Target, a Lactobacillus lanthionine synthetase LanC family protein (possibly one domain of it): MFALLLCSIIQAKPQHKEDIKALIHAVNISYQYSSPTEGIFYKTTLLSNRLSPYLSDGTAGMLMILLKFKKKFQDSTYDNEIYKLSDTLGKHYMPQNASLMHGLSGILLGLMNYTKVFHNNGFTDFIKENIQTLPYYAFHFNNQSIIVNPSFQTLDINFENGNKGIIYVIDLAKKMKIIS

Starting antibody Fv: VH: QVQLVQSGAEVKKPGASVKVSCKASGYDFDDYAIHWVRQAPGQGLEWMGTIYPFRGDTNYAQKFQGRVSMTRDTSTSTVYMELSSLRYEDTAVYYCARDKDDDLFFGPFFPATSIEYWGQGTLVTVSS VL: QSVLTQPASVSGSPGQSITISCTGTSSDVGDLYDVSWYQQHPGKAPKLMIYEVSRRPSGVSSRFSGSKSGNTASLTISGLQAEDEADYYCFSYIGNYKYVFGGGTKLTVL

A model of the two together, with the target as the first chain:
Amino acid sequence: MFALLLCSIIQAKPQHKEDIKALIHAVNISYQYSSPTEGIFYKTTLLSNRLSPYLSDGTAGMLMILLKFKKKFQDSTYDNEIYKLSDTLGKHYMPQNASLMHGLSGILLGLMNYTKVFHNNGFTDFIKENIQTLPYYAFHFNNQSIIVNPSFQTLDINFENGNKGIIYVIDLAKKMKIIS
Amino acid sequence: QVQLVQSGAEVKKPGASVKVSCKASGYDFDDYAIHWVRQAPGQGLEWMGTIYPFRGDTNYAQKFQGRVSMTRDTSTSTVYMELSSLRYEDTAVYYCARDKDDDLFFGPFFPATSIEYWGQGTLVTVSS
Amino acid sequence: QSVLTQPASVSGSPGQSITISCTGTSSDVGDLYDVSWYQQHPGKAPKLMIYEVSRRPSGVSSRFSGSKSGNTASLTISGLQAEDEADYYCFSYIGNYKYVFGGGTKLTVL
Repeated sequence: MFALLLCSIIQAKPQHKEDIKALIHAVNISYQYSSPTEGIFYKTTLLSNRLSPYLSDGTAGMLMILLKFKKKFQDSTYDNEIYKLSDTLGKHYMPQNASLMHGLSGILLGLMNYTKVFHNNGFTDFIKENIQTLPYYAFHFNNQSIIVNPSFQTLDINFENGNKGIIYVIDLAKKMKIIS
Repeated sequence: QVQLVQSGAEVKKPGASVKVSCKASGYDFDDYAIHWVRQAPGQGLEWMGTIYPFRGDTNYAQKFQGRVSMTRDTSTSTVYMELSSLRYEDTAVYYCARDKDDDLFFGPFFPATSIEYWGQGTLVTVSS
Repeated sequence: QSVLTQPASVSGSPGQSITISCTGTSSDVGDLYDVSWYQQHPGKAPKLMIYEVSRRPSGVSSRFSGSKSGNTASLTISGLQAEDEADYYCFSYIGNYKYVFGGGTKLTVL
């Protein structure tokens, strides 16, 4: 769902700004769970009690969607929500794995995008501390390169769930001078 | 100021190869993709392919797949387009052109949709 | 063949408005997404006039506007001036990191 929403904002579907806002609202009504102490998360399915922080289906995914919306439409409607999503991700909990779509890499990508868009270094130390664990996962997990039908139709499984996505995030952090 | 400066005009025989350079300045070279676009005399613009300097990834138009190679040298902020097995119909002005937006963070998910800066063009003439 | 169809030429008199169309060529493609428009004077590199369907870059006259309906994008030039005489191209992402230009439209100012 987040992949389709992101494509709808950027390239895959013709978009009017208000139609996109309505779609974001519908996703929030149906999937969002918010807690003052735990932050903002999203249900993995409509009937699930399982909550996701990840790029594919959770907090990091919605963060990326709202950041792209802000950049594309030069619209600050979601600035408070963007901060709350970013703050949720920065609360030091252990992700399930290191992958781009379902792990730590996607969370860090979301925070790096926040940093770039808002010119705000508030999460730089968190990114630096956590990115150091990614090389371990990239070298210790044997990922298969599989030609599949990825959620974005332009990415392969090794980028979404394997080493290519992890390495990309490490290289991007080097580019941002968060790490050496 | 953003500038794209291309190598000079070339004359080649059919069957040869040509390599056109495009030196970028005035911005962070890694942050923006570079397109190659050609225009035969009296004809329209034709997209040939794109190179993403950050990791060197390329995507080519199907028409040129197998004959075109795009590379970059980050140390000199220069991209190259090489077209092999030249034919008379490859006579054209070749442009390098930079994306409007910095899509580095979104680029893996969404290529840029517009071009802002163009090189001056390089005439390549294929003649016997 | 271009997958984006433009009329070969259009003309107008100074002060008039004209519209140049850009249509996805075939039946089964969905709506066009973000379309950009380029002006090219003879012997010069193209210049970006409209991006993301309807946005103008800094320094482009408000006489230039863009729109889209279904699989057709349109460039409208109001208050036509002699210097608007040029070739105009639409450009679109077409999926899988591929792009295409329209065939081009020669605008003549009478």

The site is mostly helical, with hydrophobic side chains such as L6, I10, M64, L109 and L172 alongside the lysines K68, K71, K72, K116 and K175. Binder residues always carry VH or VL, unprefixed residues are the target's, and numbering is sequential along each chain. Every structure and effect on binding here comes from computation, not experiment. Each design is compared with the parent, the best so far.

## Design 1

Q: Is VH R55->Y + VH L104->I + VH F106->L expected to keep, gain or lose binding?

A: It is likely to lose binding. In the parent, VH R55 forms a salt bridge with D171, VH L104 rests on L172 and K175, and VH F106 covers M64, L67 and K68. The variant has no reliable pose, but losing a charge and reshaping two hydrophobic contacts could each cost something.

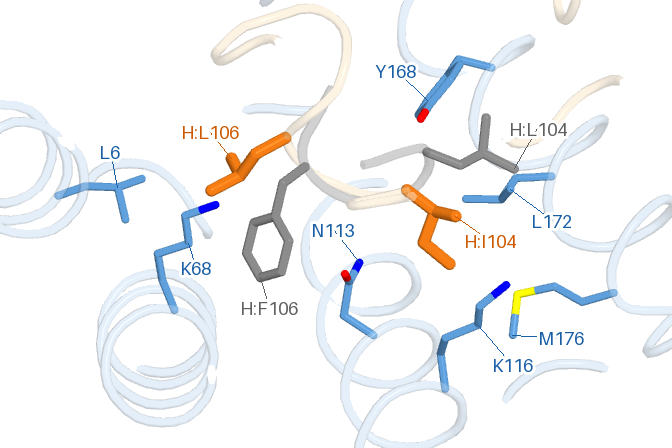
VH F106->L and VH L104->I near K68, Y168 and L172, with old side chains gray, new ones orange and target residues blue. In every panel, a dashed line is a polar contact in that particular model; the discussion ignores those that don't recur across predictions.

## Design 2

Q: Is VH F110->V + VL Y99->L predicted to bind more or less avidly than the parent?

A: Less avidly, by prediction. VH F110 lies against L6 and I10, while VL Y99 has no stable contact. Valine is smaller but still hydrophobic, and without a dependable pose the cause stays unclear.

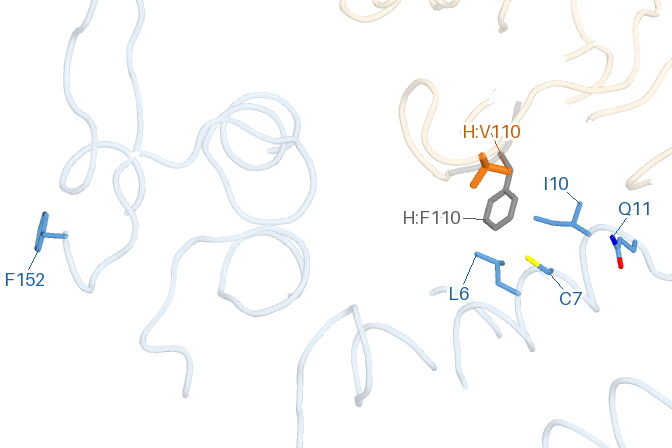
VH F110->V beside L6, C7 and I10.

## Design 3

Q: Does VH F105->M + VH F109->H + VL Y33->S outperform the parent in modelled binding?

A: No, it underperforms. Three rings change: VH F105 against N113, K116, L172 and M176, VH F109 against L55, L100, M101 and L109, and VL Y33 against I10 and Q11. The new contacts are uncertain, though polar histidine seems ill suited to such greasy neighbours.

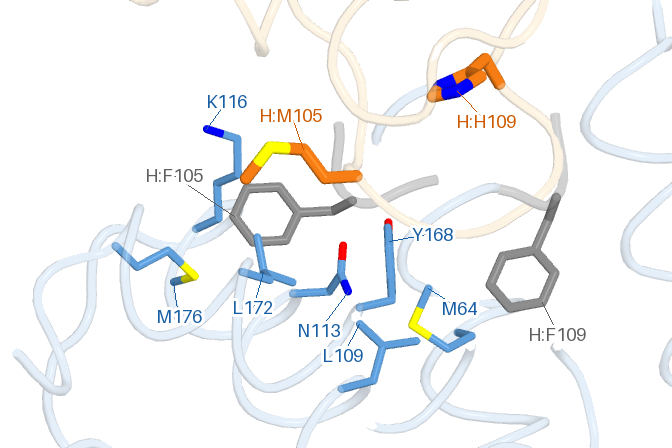
VH F105->M and VH F109->H with L109, L172 and M176.

## Design 4

Q: What is expected of binding after VH D28->E + VH D31->W + VL Y97->H?

A: A loss is likely. Both aspartates pair with K175 in the parent, and VL Y97 makes no lasting contact. Glutamate lengthens one acid and tryptophan replaces the other with bulk, but the pose is too uncertain to show which matters.

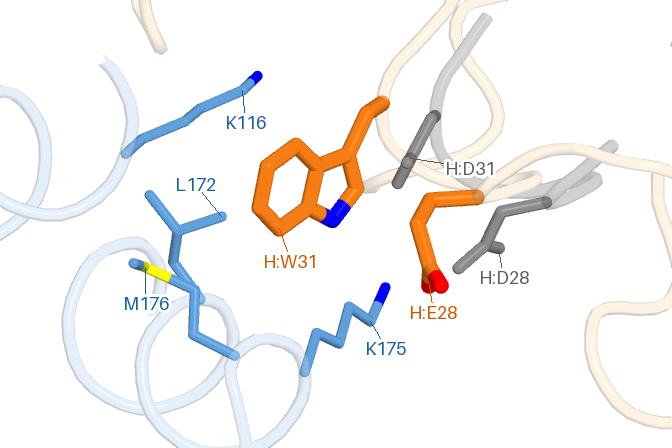
VH D31->W and VH D28->E near K116 and K175.

## Design 5

Q: Should VH K100->R + VH A112->P + VH E116->D bind more or less avidly?

A: Less avidly, the model predicts. None of these CDR-H3 positions steadily touches the target, and the variant has no trustworthy pose, so contacts do not explain the result. A change in loop shape is one possibility.

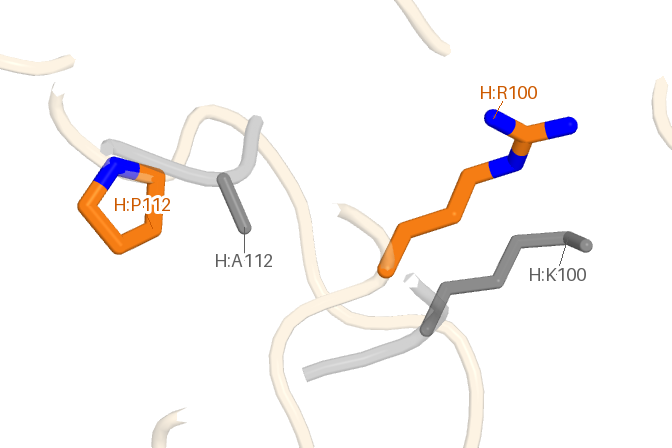
VH K100->R and VH A112->P, with no target residue close enough to draw.

## Design 6

Q: Is VH F54->D + VH R55->S + VL E52->D predicted to outperform the parent?

A: No, it falls behind. VH F54 spreads over Y168, D171, L172 and K175, VH R55 pairs with D171, and VL E52 only grazes K72. No firm pose emerges, but replacing the ring with an acid near D171, while removing the neighbouring positive charge, plausibly creates repulsion.

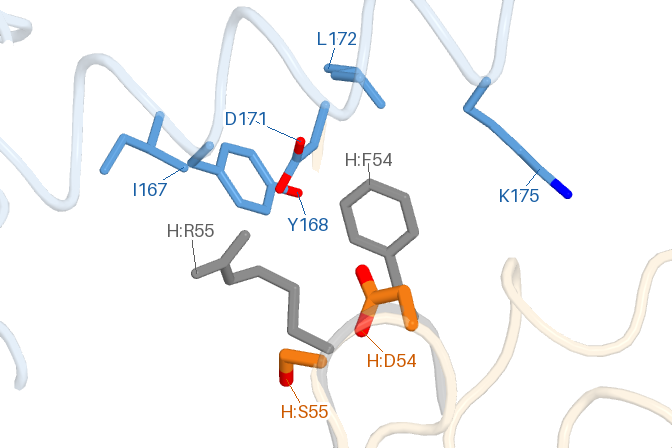
An overlay of VH F54->D and VH R55->S near Y168, D171 and K175.

## Design 7

Q: Is VH F54->L + VL L32->T likely to keep, gain or lose binding?

A: A large loss is predicted. VL L32 has no regular contact, so suspicion falls on VH F54, although the variant cannot be placed reliably. Leucine remains hydrophobic, which suggests that the surface around Y168 and L172 prefers a broad, flat ring.

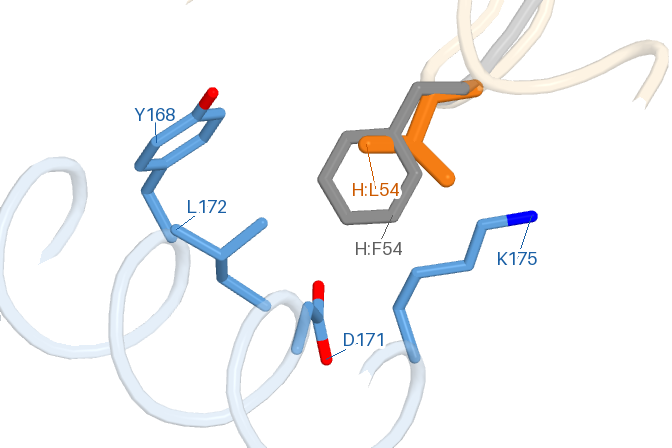
An overlay of VH F54->L against Y168, D171, L172 and K175.

## Design 8

Q: Is VH R55->F + VH F105->L + VL Y93->E modelled as more or less avid?

A: Less avid, by prediction. Phenylalanine cannot keep the VH R55 salt bridge to D171, and leucine offers less surface than VH F105 to L172 and M176. VL Y93 has no steady contact to lose. With the pose unresolved, these remain inferences.

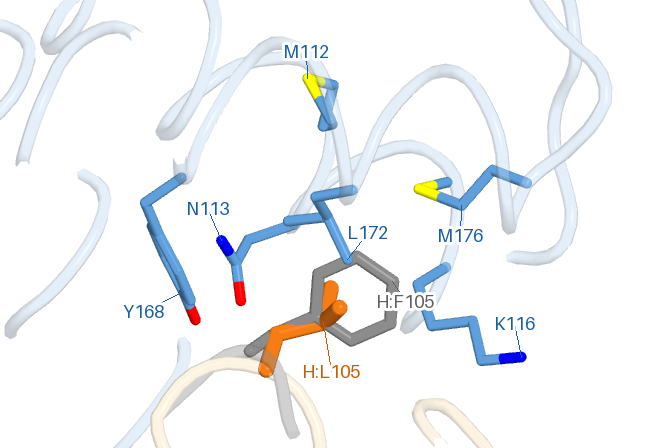
VH F105->L among N113, K116, L172 and M176.

## Design 9

Q: Does VH F54->A + VH L104->Y + VL D34->Q beat the parent in computed binding?

A: No, it underperforms by a wide margin. VH F54 and VH L104 share L172 and K175, and VL D34 pairs with K72. No credible pose shows the aftermath, but alanine may leave a gap, tyrosine may crowd the helix, and glutamine lacks the charge.

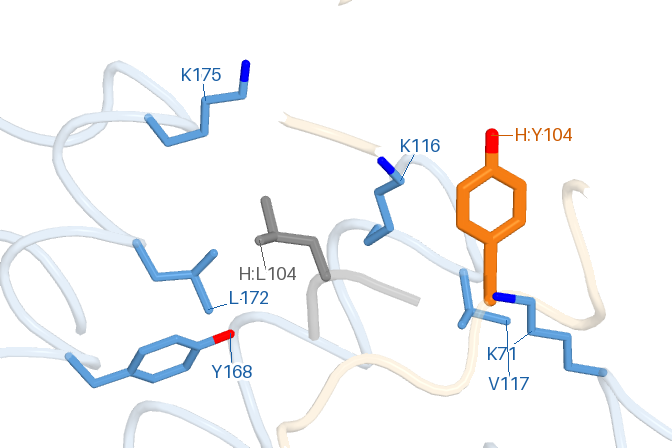
An overlay of VH L104->Y near Y168, L172 and K175.

## Design 10

Q: Is binding expected to rise, fall or hold with VH D28->E + VH F106->Y + VH P108->D?

A: It is expected to fall. VH D28 pairs with K175, VH F106 meets M64, L67 and K68, and VH P108 sits on F159 and Y168. The new pose is doubtful, but a hydroxyl and a carboxylate could be costly to bury against these largely nonpolar surfaces.

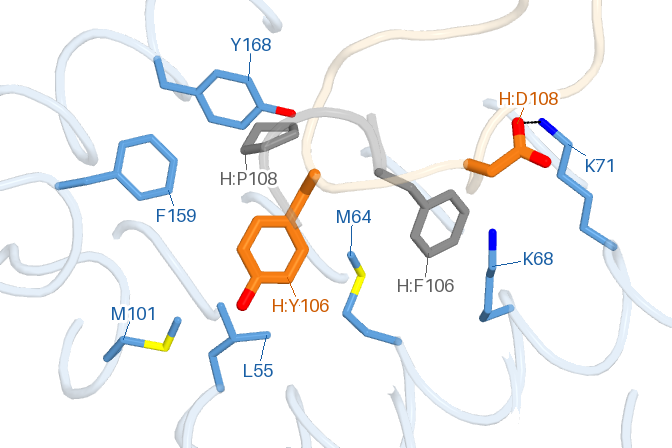
VH F106->Y and VH P108->D near M64, K68, F159 and Y168.

## Design 11

Q: Is VH D102->G + VL Y33->L predicted to bind more or less avidly?

A: Far more avidly, by prediction, and it becomes the parent. VH G102 gives up the aspartate's backbone hydrogen bond to K71 and salt bridge with K116. VL L33 only brushes Q11, where tyrosine lay on I10 and Q11.

The pose shifts, and VH F105 gains L109 and M112, while VH F106 trades L67 for L6. The salt bridges from VH D103 to K68 and VL D34 to K72 disappear. Glycine's flexibility may let CDR-H3 settle into hydrophobic packing worth more than those ion pairs, though neither mutation is tested alone.

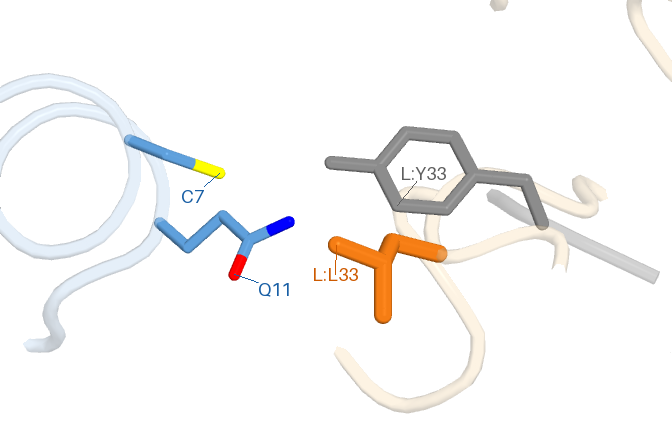
VL Y33->L beside C7 and Q11, with the two binders superposed.

## Design 12

Q: Does VH D31->V + VH G107->Q + VL L33->Y outperform this parent in the model?

A: Yes, it is predicted to bind better and becomes the parent. VH D31 was by now only grazing K116 and K175, and valine still grazes K175. VH Q107 adds a faint touch on Y168, the restored VL Y33 loses leucine's light contact with Q11, and VH R55 gains I167. These small changes do not clearly explain the gain, but the previous advance evidently does not require VL L33.

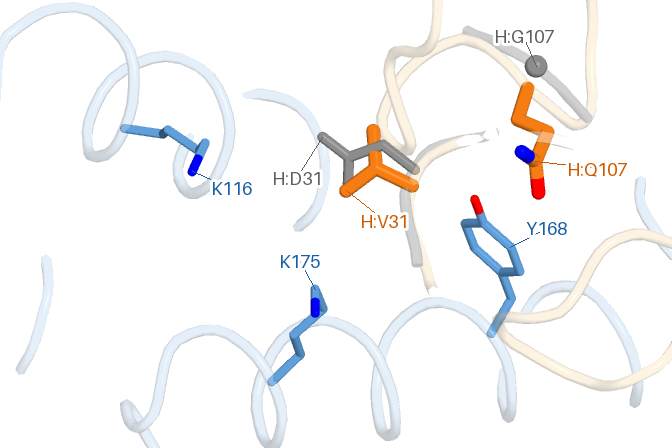
VH D31->V and VH G107->Q near K116, Y168 and K175.

## Design 13

Q: Is VH D30->A + VH R55->K + VH F109->Y expected to keep, gain or lose binding?

A: It is likely to lose a great deal. Alanine removes the VH D30 salt bridge with K175. Lysine keeps the charge of VH R55 but may fit I167, Y168 and D171 less well. Tyrosine adds a hydroxyl where VH F109 meets L55, L100, L109 and F152. No convincing pose separates these possibilities.

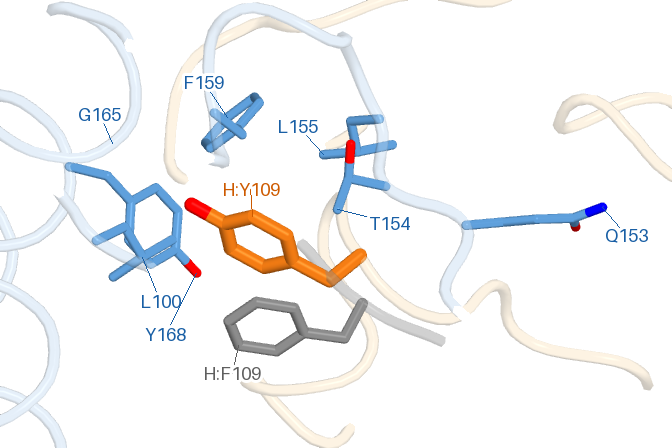
An overlay of VH F109->Y near L100, L155 and F159.

## Design 14

Q: Should VH F110->V + VH A112->P + VL Y99->L bind more or less avidly?

A: More avidly, the model predicts, and all three carry forward. VH V110 keeps L6 and I10 but releases C7 and F152, while the other two positions stay out of steady contact. The pose shifts: VH F106 and VH F109 reach F2, VL Y33 reaches C7, and VH D30 stops packing on K175.

A smaller side chain and a stiffer loop may let the neighbouring rings seat better. These same mutations appear in the unsuccessful designs 2 and 5, so their value seems to depend on the combination or the parent.

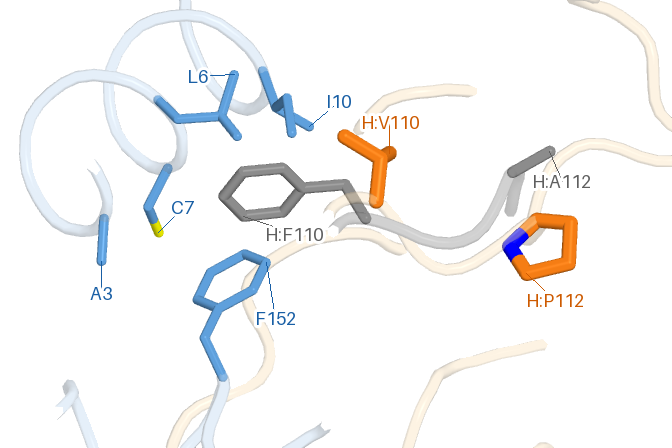
VH F110->V and VH A112->P near L6, C7, I10 and F152.

## Design 15

Q: Is VH F106->R + VH P108->I predicted to outperform the parent?

A: No, it does far worse. VH F106 now contacts F2, L6, M64 and K68, and VH P108 rests on F159 and Y168. The variant's placement is uncertain, but arginine would bring positive charge among hydrophobic residues and beside a lysine, while isoleucine removes proline's backbone constraint.

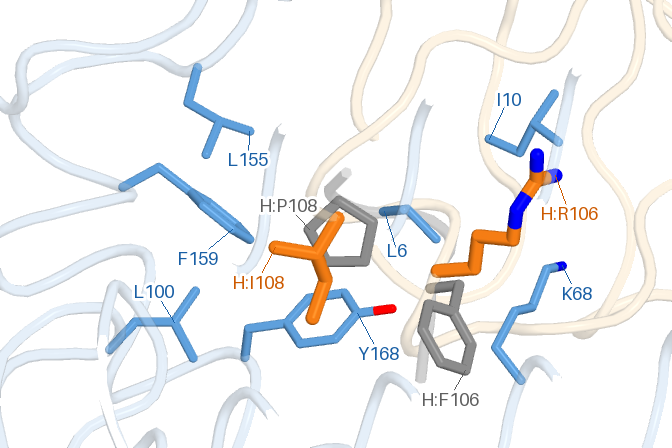
An overlay of VH F106->R and VH P108->I near L6, K68, F159 and Y168.

## Design 16

Q: What is expected of binding after VH F105->L + VH F109->V + VL Y33->L?

A: A steep loss is likely. The two phenylalanines span the hydrophobic surface from F2 and L55 to M112 and M176, which smaller side chains probably underfill. VL Y33 now packs against C7, Q11, S151 and F152, with a backbone hydrogen bond to Q11, so leucine may cost more than in design 11. No reliable pose confirms this.

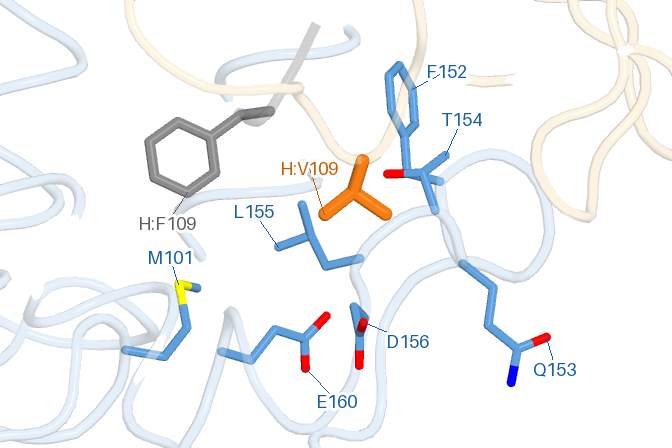
An overlay of VH F109->V near M101, F152 and L155.

## Design 17

Q: Is VH L104->Y + VL D34->N modelled as more or less avid?

A: Far less avid, by prediction. VH L104 packs on L172 and K175 and makes a backbone hydrogen bond to Y168, while VL D34 touches I10. Tyrosine may be too bulky, but the pose is unsettled and, as in design 9, VL D34 changes too.

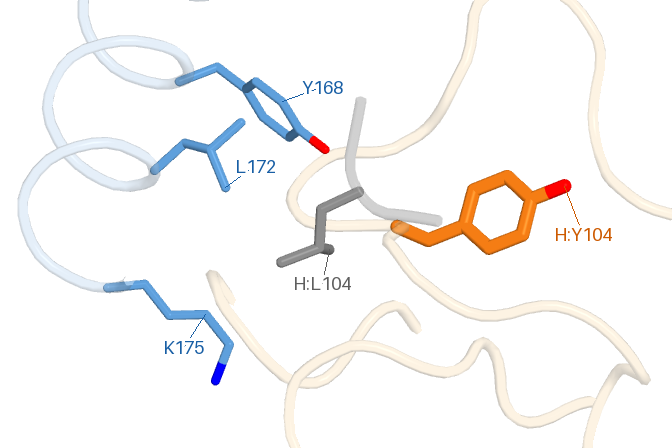
An overlay of VH L104->Y against Y168, L172 and K175.

## What the predictions favor

Design 14 is the best overall, with a confidently modelled interface and predicted binding far better than at the start. It carries VH D31->V + VH D102->G + VH G107->Q + VH F110->V + VH A112->P + VL Y99->L.

Final sequence: VH: QVQLVQSGAEVKKPGASVKVSCKASGYDFDVYAIHWVRQAPGQGLEWMGTIYPFRGDTNYAQKFQGRVSMTRDTSTSTVYMELSSLRYEDTAVYYCARDKDGDLFFQPFVPPTSIEYWGQGTLVTVSS VL: QSVLTQPASVSGSPGQSITISCTGTSSDVGDLYDVSWYQQHPGKAPKLMIYEVSRRPSGVSSRFSGSKSGNTASLTISGLQAEDEADYYCFSYIGNYKLVFGGGTKLTVL

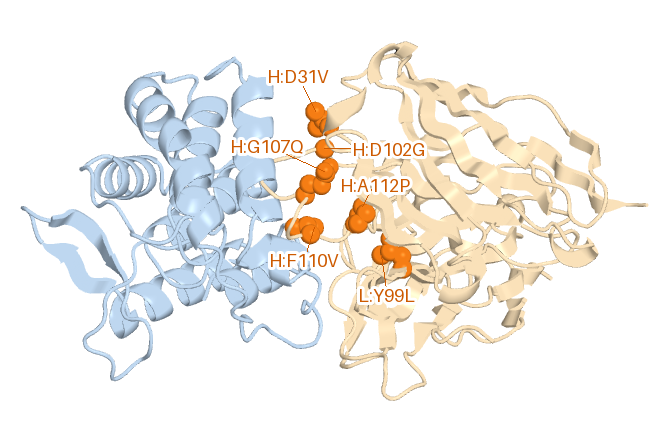
The whole final complex, target pale blue and binder pale orange, with side chains that differ from the start as orange spheres.

The predictions favor a hydrophobic CDR-H3 with phenylalanines at VH 105 (against L109, M112, L172 and M176), VH 106 (F2, L6 and M64) and VH 109 (F2, L55, L100, M101 and L109). Around them they favor compact residues: VH L104 on L172, VH P108 on F159 and Y168, and, in this setting, VH V110 on L6 and I10. VH G102 and VH P112 may help by shaping the loop.

Elsewhere, the favored design puts the ring of VH F54 on Y168 and L172, pairs VH R55 with D171, and sets VL Y33 against C7, Q11 and F152 and VL Y97 against T154 and L155. Acids meet the lysines: VH D28 and VH D30 at K175, VH D103 at K71, and VL E52 at K72.

The predictions discourage shrinking the phenylalanines at VH 54, 105, 106 and 109 or making them polar, enlarging VH L104, and replacing VH R55 or VH P108. They can favor giving up a salt bridge when hydrophobic packing grows. Because every design combines mutations, each single-position preference remains an inference.